Q: The target is ureidoglycolate lyase from Bacillota: MRTIKLEPLTVEAFAPFGSFTDVMNPSGPHLCGEFHTFYRDGARHFSDGQLPMGFSPLVVKNHGYRVDSVEYHTHSCEGIMPINDDAVLHVTPAGGAPDTTATKAFLVPKGTIVSLYPGVYHLTPLPRHEAELHALVVLPERAYANDFALVELDEESAFEIEV

The starting binder is: MIEELAGLSEEEQRRVIRELGQQFLRRSPNFAELYPQFSRLMSELAEAAMKHFTSEESARLQRFVGEVYEEVADQLEERDAQ

Folding the sequences together gives this model.
Amino acid sequence: MRTIKLEPLTVEAFAPFGSFTDVMNPSGPHLCGEFHTFYRDGARHFSDGQLPMGFSPLVVKNHGYRVDSVEYHTHSCEGIMPINDDAVLHVTPAGGAPDTTATKAFLVPKGTIVSLYPGVYHLTPLPRHEAELHALVVLPERAYANDFALVELDEESAFEIEV
Amino acid sequence: MIEELAGLSEEEQRRVIRELGQQFLRRSPNFAELYPQFSRLMSELAEAAMKHFTSEESARLQRFVGEVYEEVADQLEERDAQ
């Protein structure tokens, strides 16, 4: 079983897996009004446009950082924003059987939304410090029923995230 | 078609994605017509990746699509501003 070290979320490191933007400390292109600043399109969320987008709360109990299965969706990016805690998020590039030698684990600060490319292997984000993580998930409605695949990892591919 | 990217060099893969993006721009009178083509391309790429691409190829191809989309969206905005 492999060990993967948790790393900071940076634009360069995350680029193979998707995009992200910090809601509390935004940067980048923006439009200003007298009473607001709008930071446009900091994270990009592709979807094939077949279904309405759902905004779904997710609650994840702390259960350690051993990973023996991953999931993916092919018709949309997946948006994930931790709310009450920083999150531990593992990602593996799309393609065939998941290649966990290419897996990275990122610390996603609370208030940062990530958007994962379609097909990128992942699983529910994990709380970093709290007993449970509350996160917002953005996927087309009913993706759990119509655009979901779960892949079990064999012993060689399974990993533990070192925080 | 998209599976034909498998095994090509990084430079060739980037060139093909950029050419596709320019084709989408030429066909699209506005952003509402442009965006679905890129979204569809990304979904098709993800599905093809499950059968035809290495993880390294998948990662860079998805990155190339994102980069080209931004370039083409900017070009459309400039075109519309004239």

A: Every structure and binding outcome here is computed, not measured.

Q: Is the A49G+F53Q variant a weaker or stronger partner for the target?

A: Weaker, the prediction says. The binder's Ala49 rests on the target's Ala94, while its Phe53 grazes target Gly95 and Gly96. The variant cannot be placed reliably. Glycine may loosen the helix, but neither substitution is isolated.

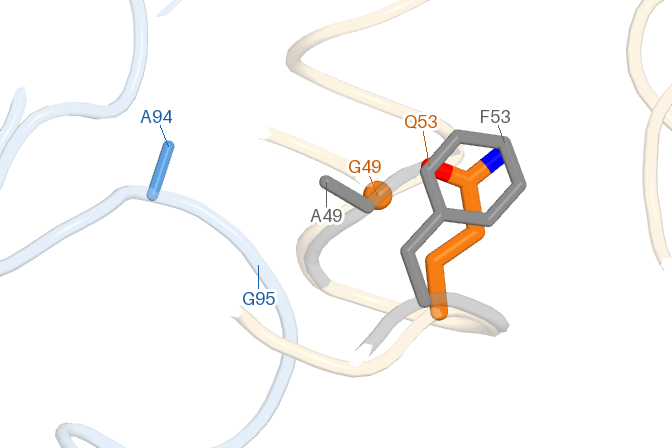
A49G+F53Q near target Ala94 and Gly95, with old side chains gray, new ones orange and target residues blue. Only one of the repeated predictions is pictured each time, with dashes for its possible hydrogen bonds; a bond that most other predictions lack is treated as absent in the text.

Q: Can M42L be regarded as beneficial?

A: No, it is predicted to be detrimental. Met42, in the binder's second helix, nestles against target Phe46, Tyr117 and Pro118. Leucine leaves the docking uncertain, perhaps because this hydrophobic patch needs a flexible, unbranched chain.

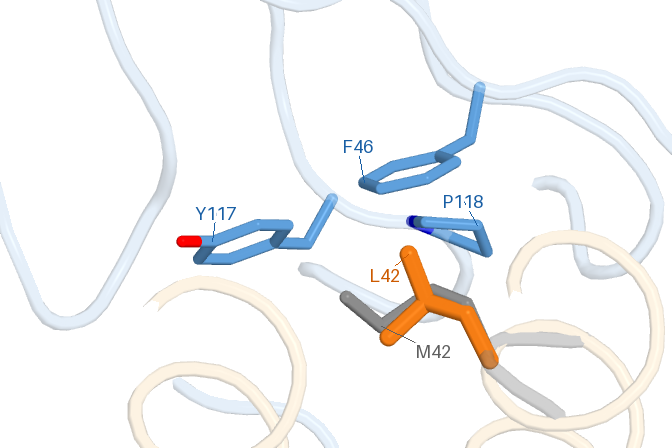
M42L beside target Phe46, Tyr117 and Pro118.

Q: Is F53W worth making?

A: Not for binding; no change is expected. Tryptophan gains a backbone hydrogen bond to target Gly96, and binder Tyr35 and Met50 add packing, without evident benefit.

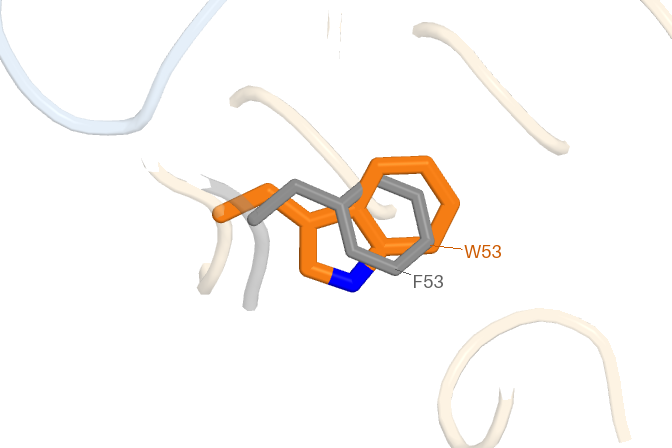
F53W, with no target residue close enough to draw.

Q: What does S9T+R63V do to affinity?

A: It raises predicted affinity greatly, and this variant becomes the template for further substitutions. Binder position 9 has no lasting target contact either way. At 63, in the third helix, both side chains skim target Ala15, Pro16 and Tyr117. Valine may suit that largely nonpolar patch better than charged arginine, but the contacts do not explain the gain or apportion it.

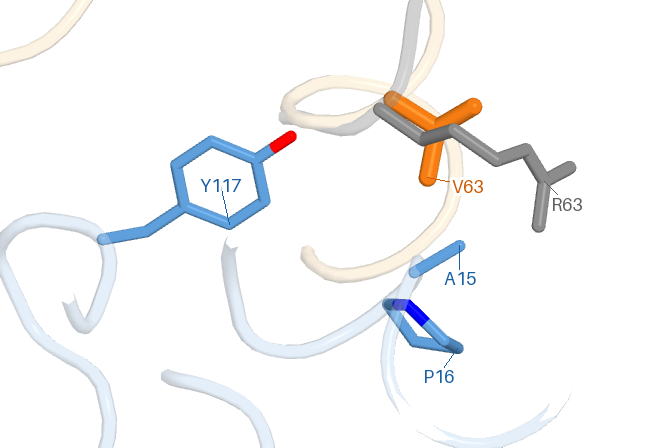
R63V beside target Ala15, Pro16 and Tyr117.

Q: If F38Q+S39P were the only difference from the template, would binding stay the same?

A: No, it is predicted to fall sharply. Binder Phe38 brushes target Phe46, and binder Ser39 hydrogen-bonds to the backbone of target Ser47. The variant has no dependable bound arrangement. Proline removes the hydroxyl and may distort the helix, though losing the neighboring ring could also matter.

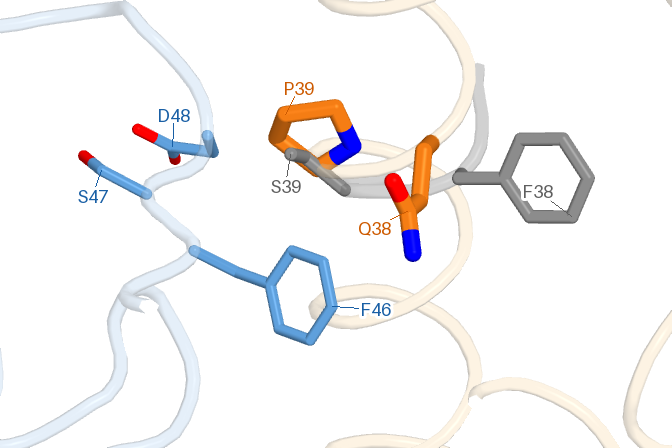
F38Q+S39P near target Phe46, Ser47 and Asp48.

Q: Does F38M+V63R make a weaker or stronger partner?

A: Much weaker, as modelled. Both positions keep their marginal contacts, while binder Ala49 leaves target Ala94 and regains a backbone bond to target Gly96. Since the binder still has Thr9, this hints that Val63 drives the earlier gain, although F38M clouds the comparison.

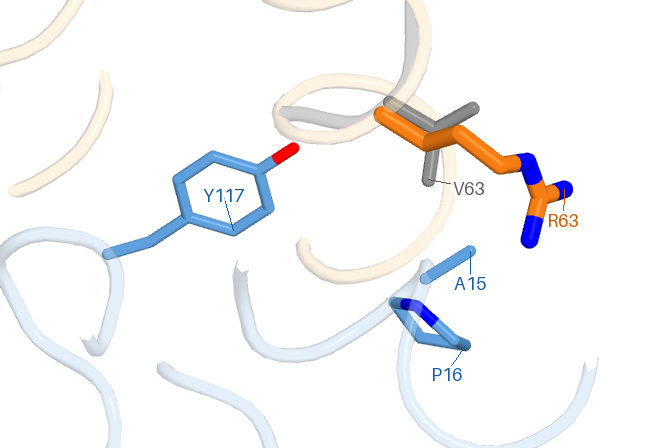
V63R beside target Ala15, Pro16 and Tyr117.

Q: Is A46I+G66L beneficial for engaging the target?

A: No, the computed effect is severely detrimental, with no trustworthy placement. Binder Ala46 sits against target Thr74 and Pro118, and binder Gly66 just reaches target Arg44. Bulk at either position could hold the helices away from the target.

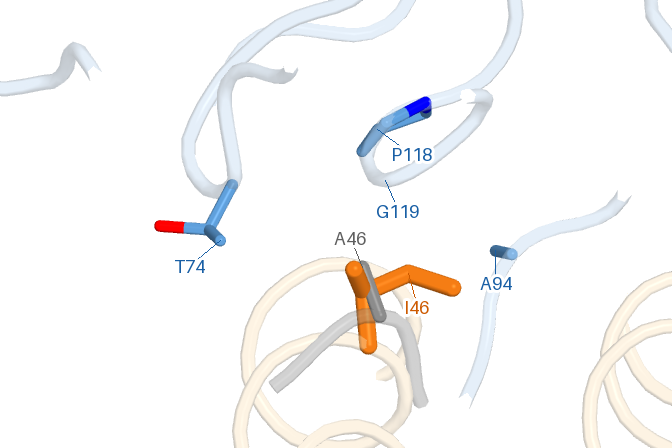
A46I among target Thr74, Ala94, Pro118 and Gly119.

Q: How about Q62N? Is it worth it?

A: Probably, yes. A gain is predicted, and it joins the template. Binder Gln62 lies against target Tyr117 and hydrogen-bonds to the backbone of target Pro118. Asparagine keeps the first contact but moves its bond to the backbone of target Pro16, also packing there. The shorter amide may let the binder settle closer, since its Ser39, Ser43 and Met50 all gain contacts.

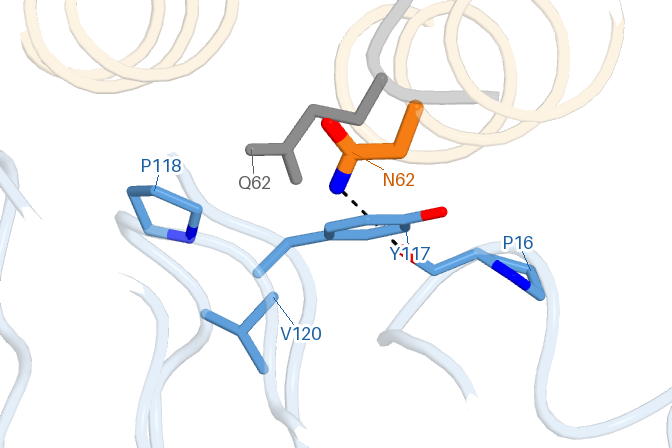
Q62N among target Pro16, Tyr117, Pro118 and Val120.

Q: What does Y35H+F38Y do to affinity?

A: Nothing meaningful; predicted affinity holds steady. Binder position 35 loses its hydrogen bonds to the backbone of target His45 and Ser47 but still meets target Phe46, as the binder's new Tyr38 also does. Those bonds may be dispensable, or the effects may cancel.

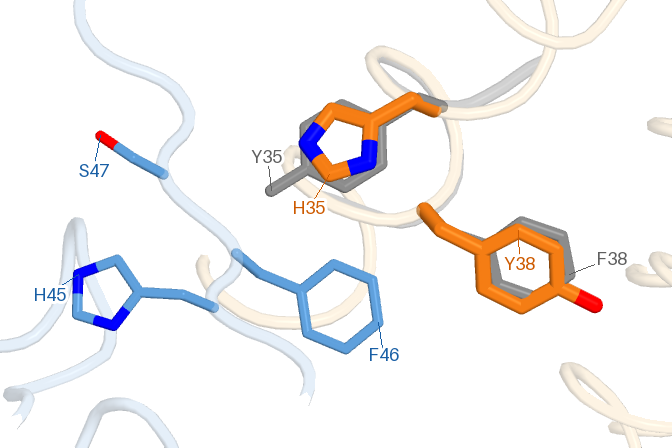
Y35H+F38Y beside target His45, Phe46 and Ser47.

Q: With S55A alone, would binding remain the same?

A: Yes, about the same in the prediction. Alanine keeps serine's contact with target Pro93 and Asp99 but cannot hydrogen-bond to the aspartate. That bond seems to add little, perhaps because water competes for it.

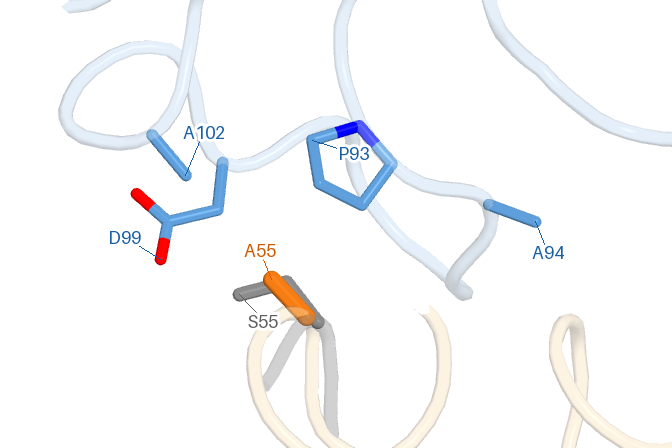
S55A near target Pro93, Ala94, Asp99 and Ala102.

Q: Is the V63P variant a weaker or stronger partner?

A: Far weaker, by prediction. Proline still touches target Ala15 and Pro16, as valine now does, but binder Ser43, Met50 and Ser55 each lose some packing. Lacking a backbone amide hydrogen, proline probably disturbs the third helix and shifts the wider interface.

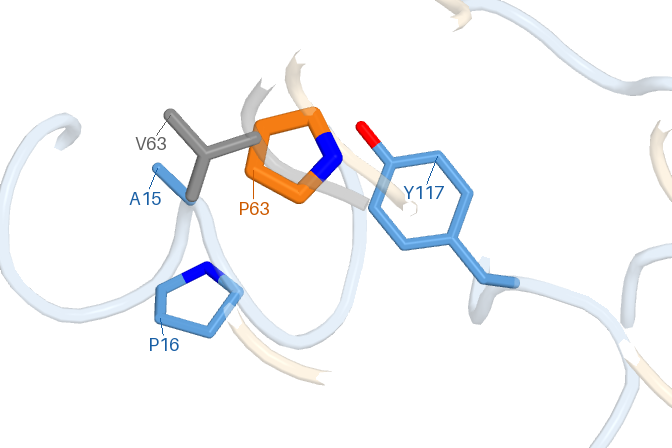
V63P beside target Ala15, Pro16 and Tyr117.

Q: Can Y35F be considered beneficial?

A: No, it is computed to be inconsequential. Phenylalanine loses tyrosine's bonds to target His45 and Ser47 and its contact with target Phe46, while binder Glu70 meets target Arg44. The binder's Tyr35 again looks dispensable.

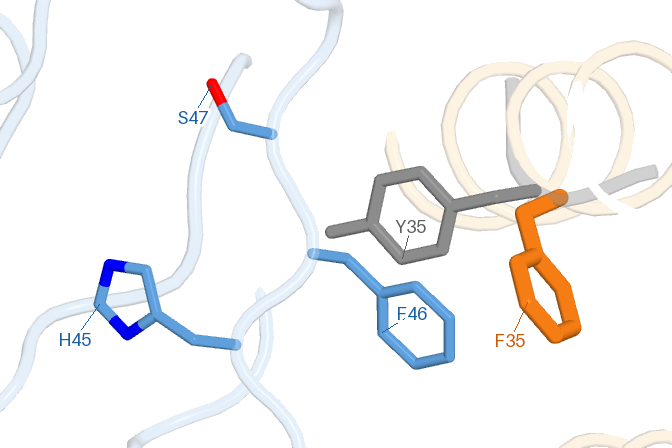
Y35F near target His45, Phe46 and Ser47.

Q: Would S58Y be worthwhile?

A: Probably not; binding is predicted to drop steeply. Binder Ser58 touches target Ala94 and hydrogen-bonds to its backbone. Tyrosine stays in contact but bonds to the backbone of target Pro118 instead. Other hydrogen bonds appear, yet binder Ser39, Ser43 and Ala49 lose packing, suggesting that the ring displaces the second helix.

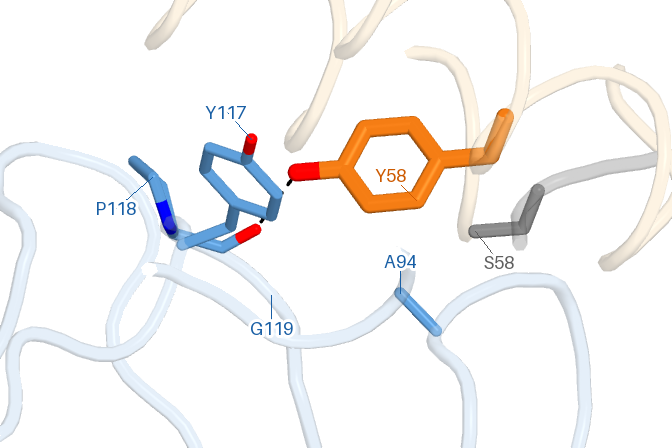
S58Y among target Ala94, Tyr117, Pro118 and Gly119.

Q: How does Y35A+V72A affect affinity?

A: It raises modelled affinity, and both substitutions enter the template. Binder Ala35 gives up tyrosine's contacts with target His45, Phe46 and Ser47, while binder position 72 has no persistent contact before or after. The contacts do not explain the gain, and neither substitution can be credited alone.

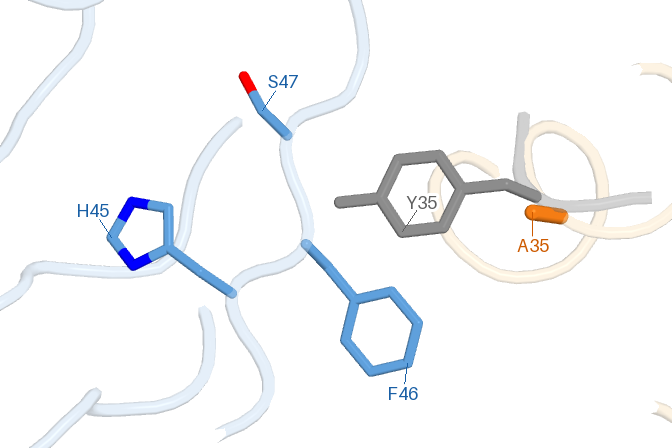
Y35A near target His45, Phe46 and Ser47.

Q: If A46M were the only change, would binding hold steady?

A: No, a large decrease is predicted, and the docking becomes uncertain. Alanine's methyl group fits against target Thr74 and Pro118, where there is probably no room for methionine.

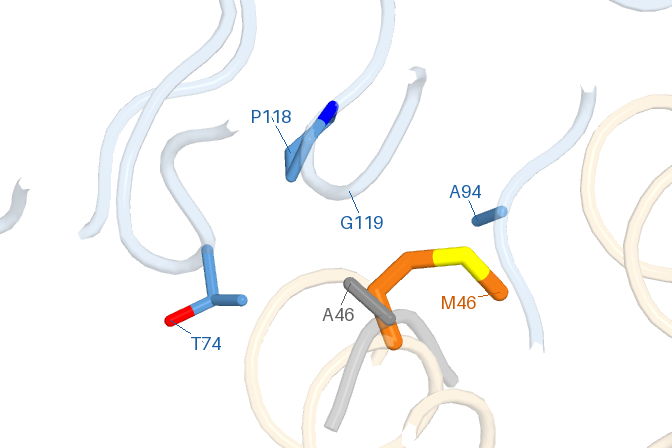
A46M among target Thr74, Ala94, Pro118 and Gly119.

Q: Does A46V give a weaker or stronger partner?

A: Weaker, as computed. Valine retains alanine's contacts and adds target Gly119, but the binder's Ser39, Met42 and Ser43 lose touch with the target's Phe46, Pro118 and Asp48, respectively. Even modest bulk seems to lift this helix.

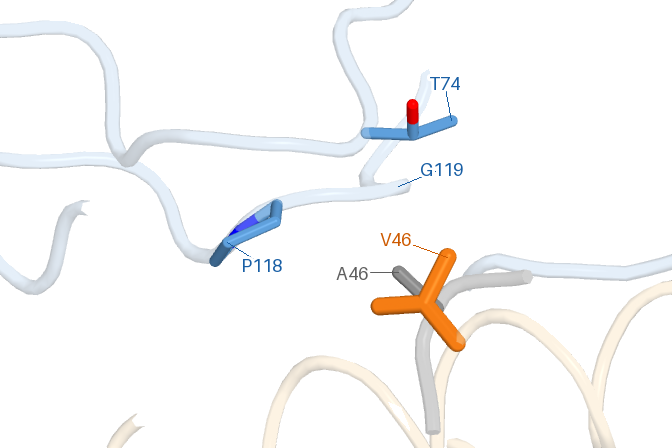
A46V beside target Thr74, Pro118 and Gly119.

Q: Is F38L beneficial for engagement?

A: No, it is expected to be detrimental. Binder Phe38 has only a glancing contact with target Phe46, and leucine maintains none. An aromatic ring may help here, consistent with the tolerated tyrosine, though so faint a contact is an incomplete explanation.

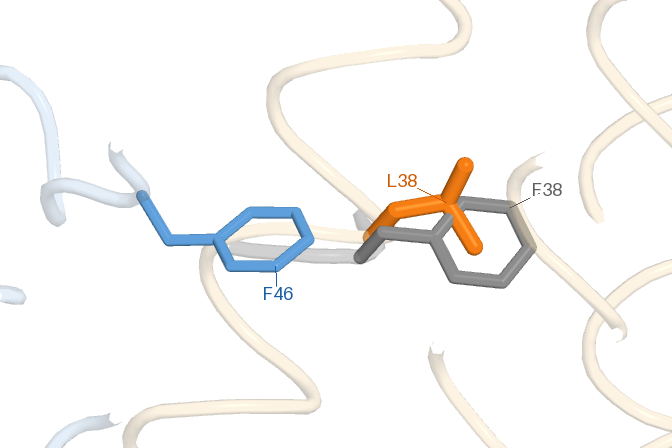
F38L near target Phe46.

Q: Which design is best overall?

A: The one carrying S9T+Y35A+Q62N+R63V+V72A, with a confidently modelled interface and far better predicted binding than the start: MIEELAGLTEEEQRRVIRELGQQFLRRSPNFAELAPQFSRLMSELAEAAMKHFTSEESARLNVFVGEVYEEAADQLEERDAQ

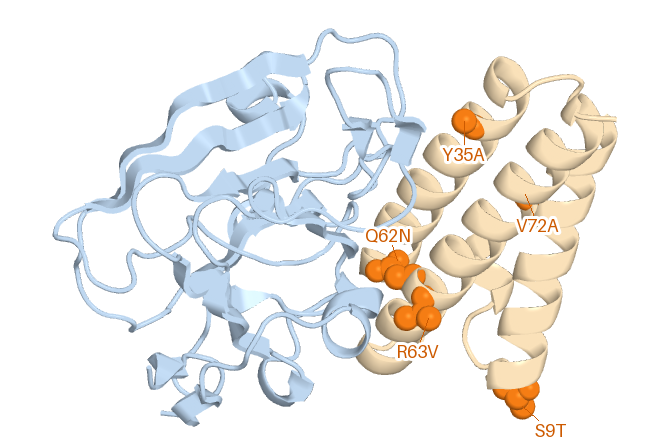
The final complex, with the target pale blue, the binder pale orange and side chains that differ from the start as orange spheres.

Q: What does this target want from a binder?

A: The predictions favor two helices fitted closely against the target's loops. On the binder's second helix, they favor an aromatic residue at 38, methionine at 42 against target Phe46, Tyr117 and Pro118, and alanine at 46 against target Thr74 and Pro118. On the third, they favor serine at 58 bonding to target Ala94, asparagine at 62 bonding to target Pro16, and probably valine at 63.

Other binder contacts are modelled but untested: Met50 against target Tyr72 and Tyr121, Ser43 and Glu47 bonding to target Thr74 and His75, and Tyr69 and Glu70 meeting target Arg44, the glutamate through a salt bridge.

Hydrogen bonds from binder positions 35 and 55 appear optional. The predictions argue against bulk at 46 or 58, leucine at 38 or 42, and proline within either helix.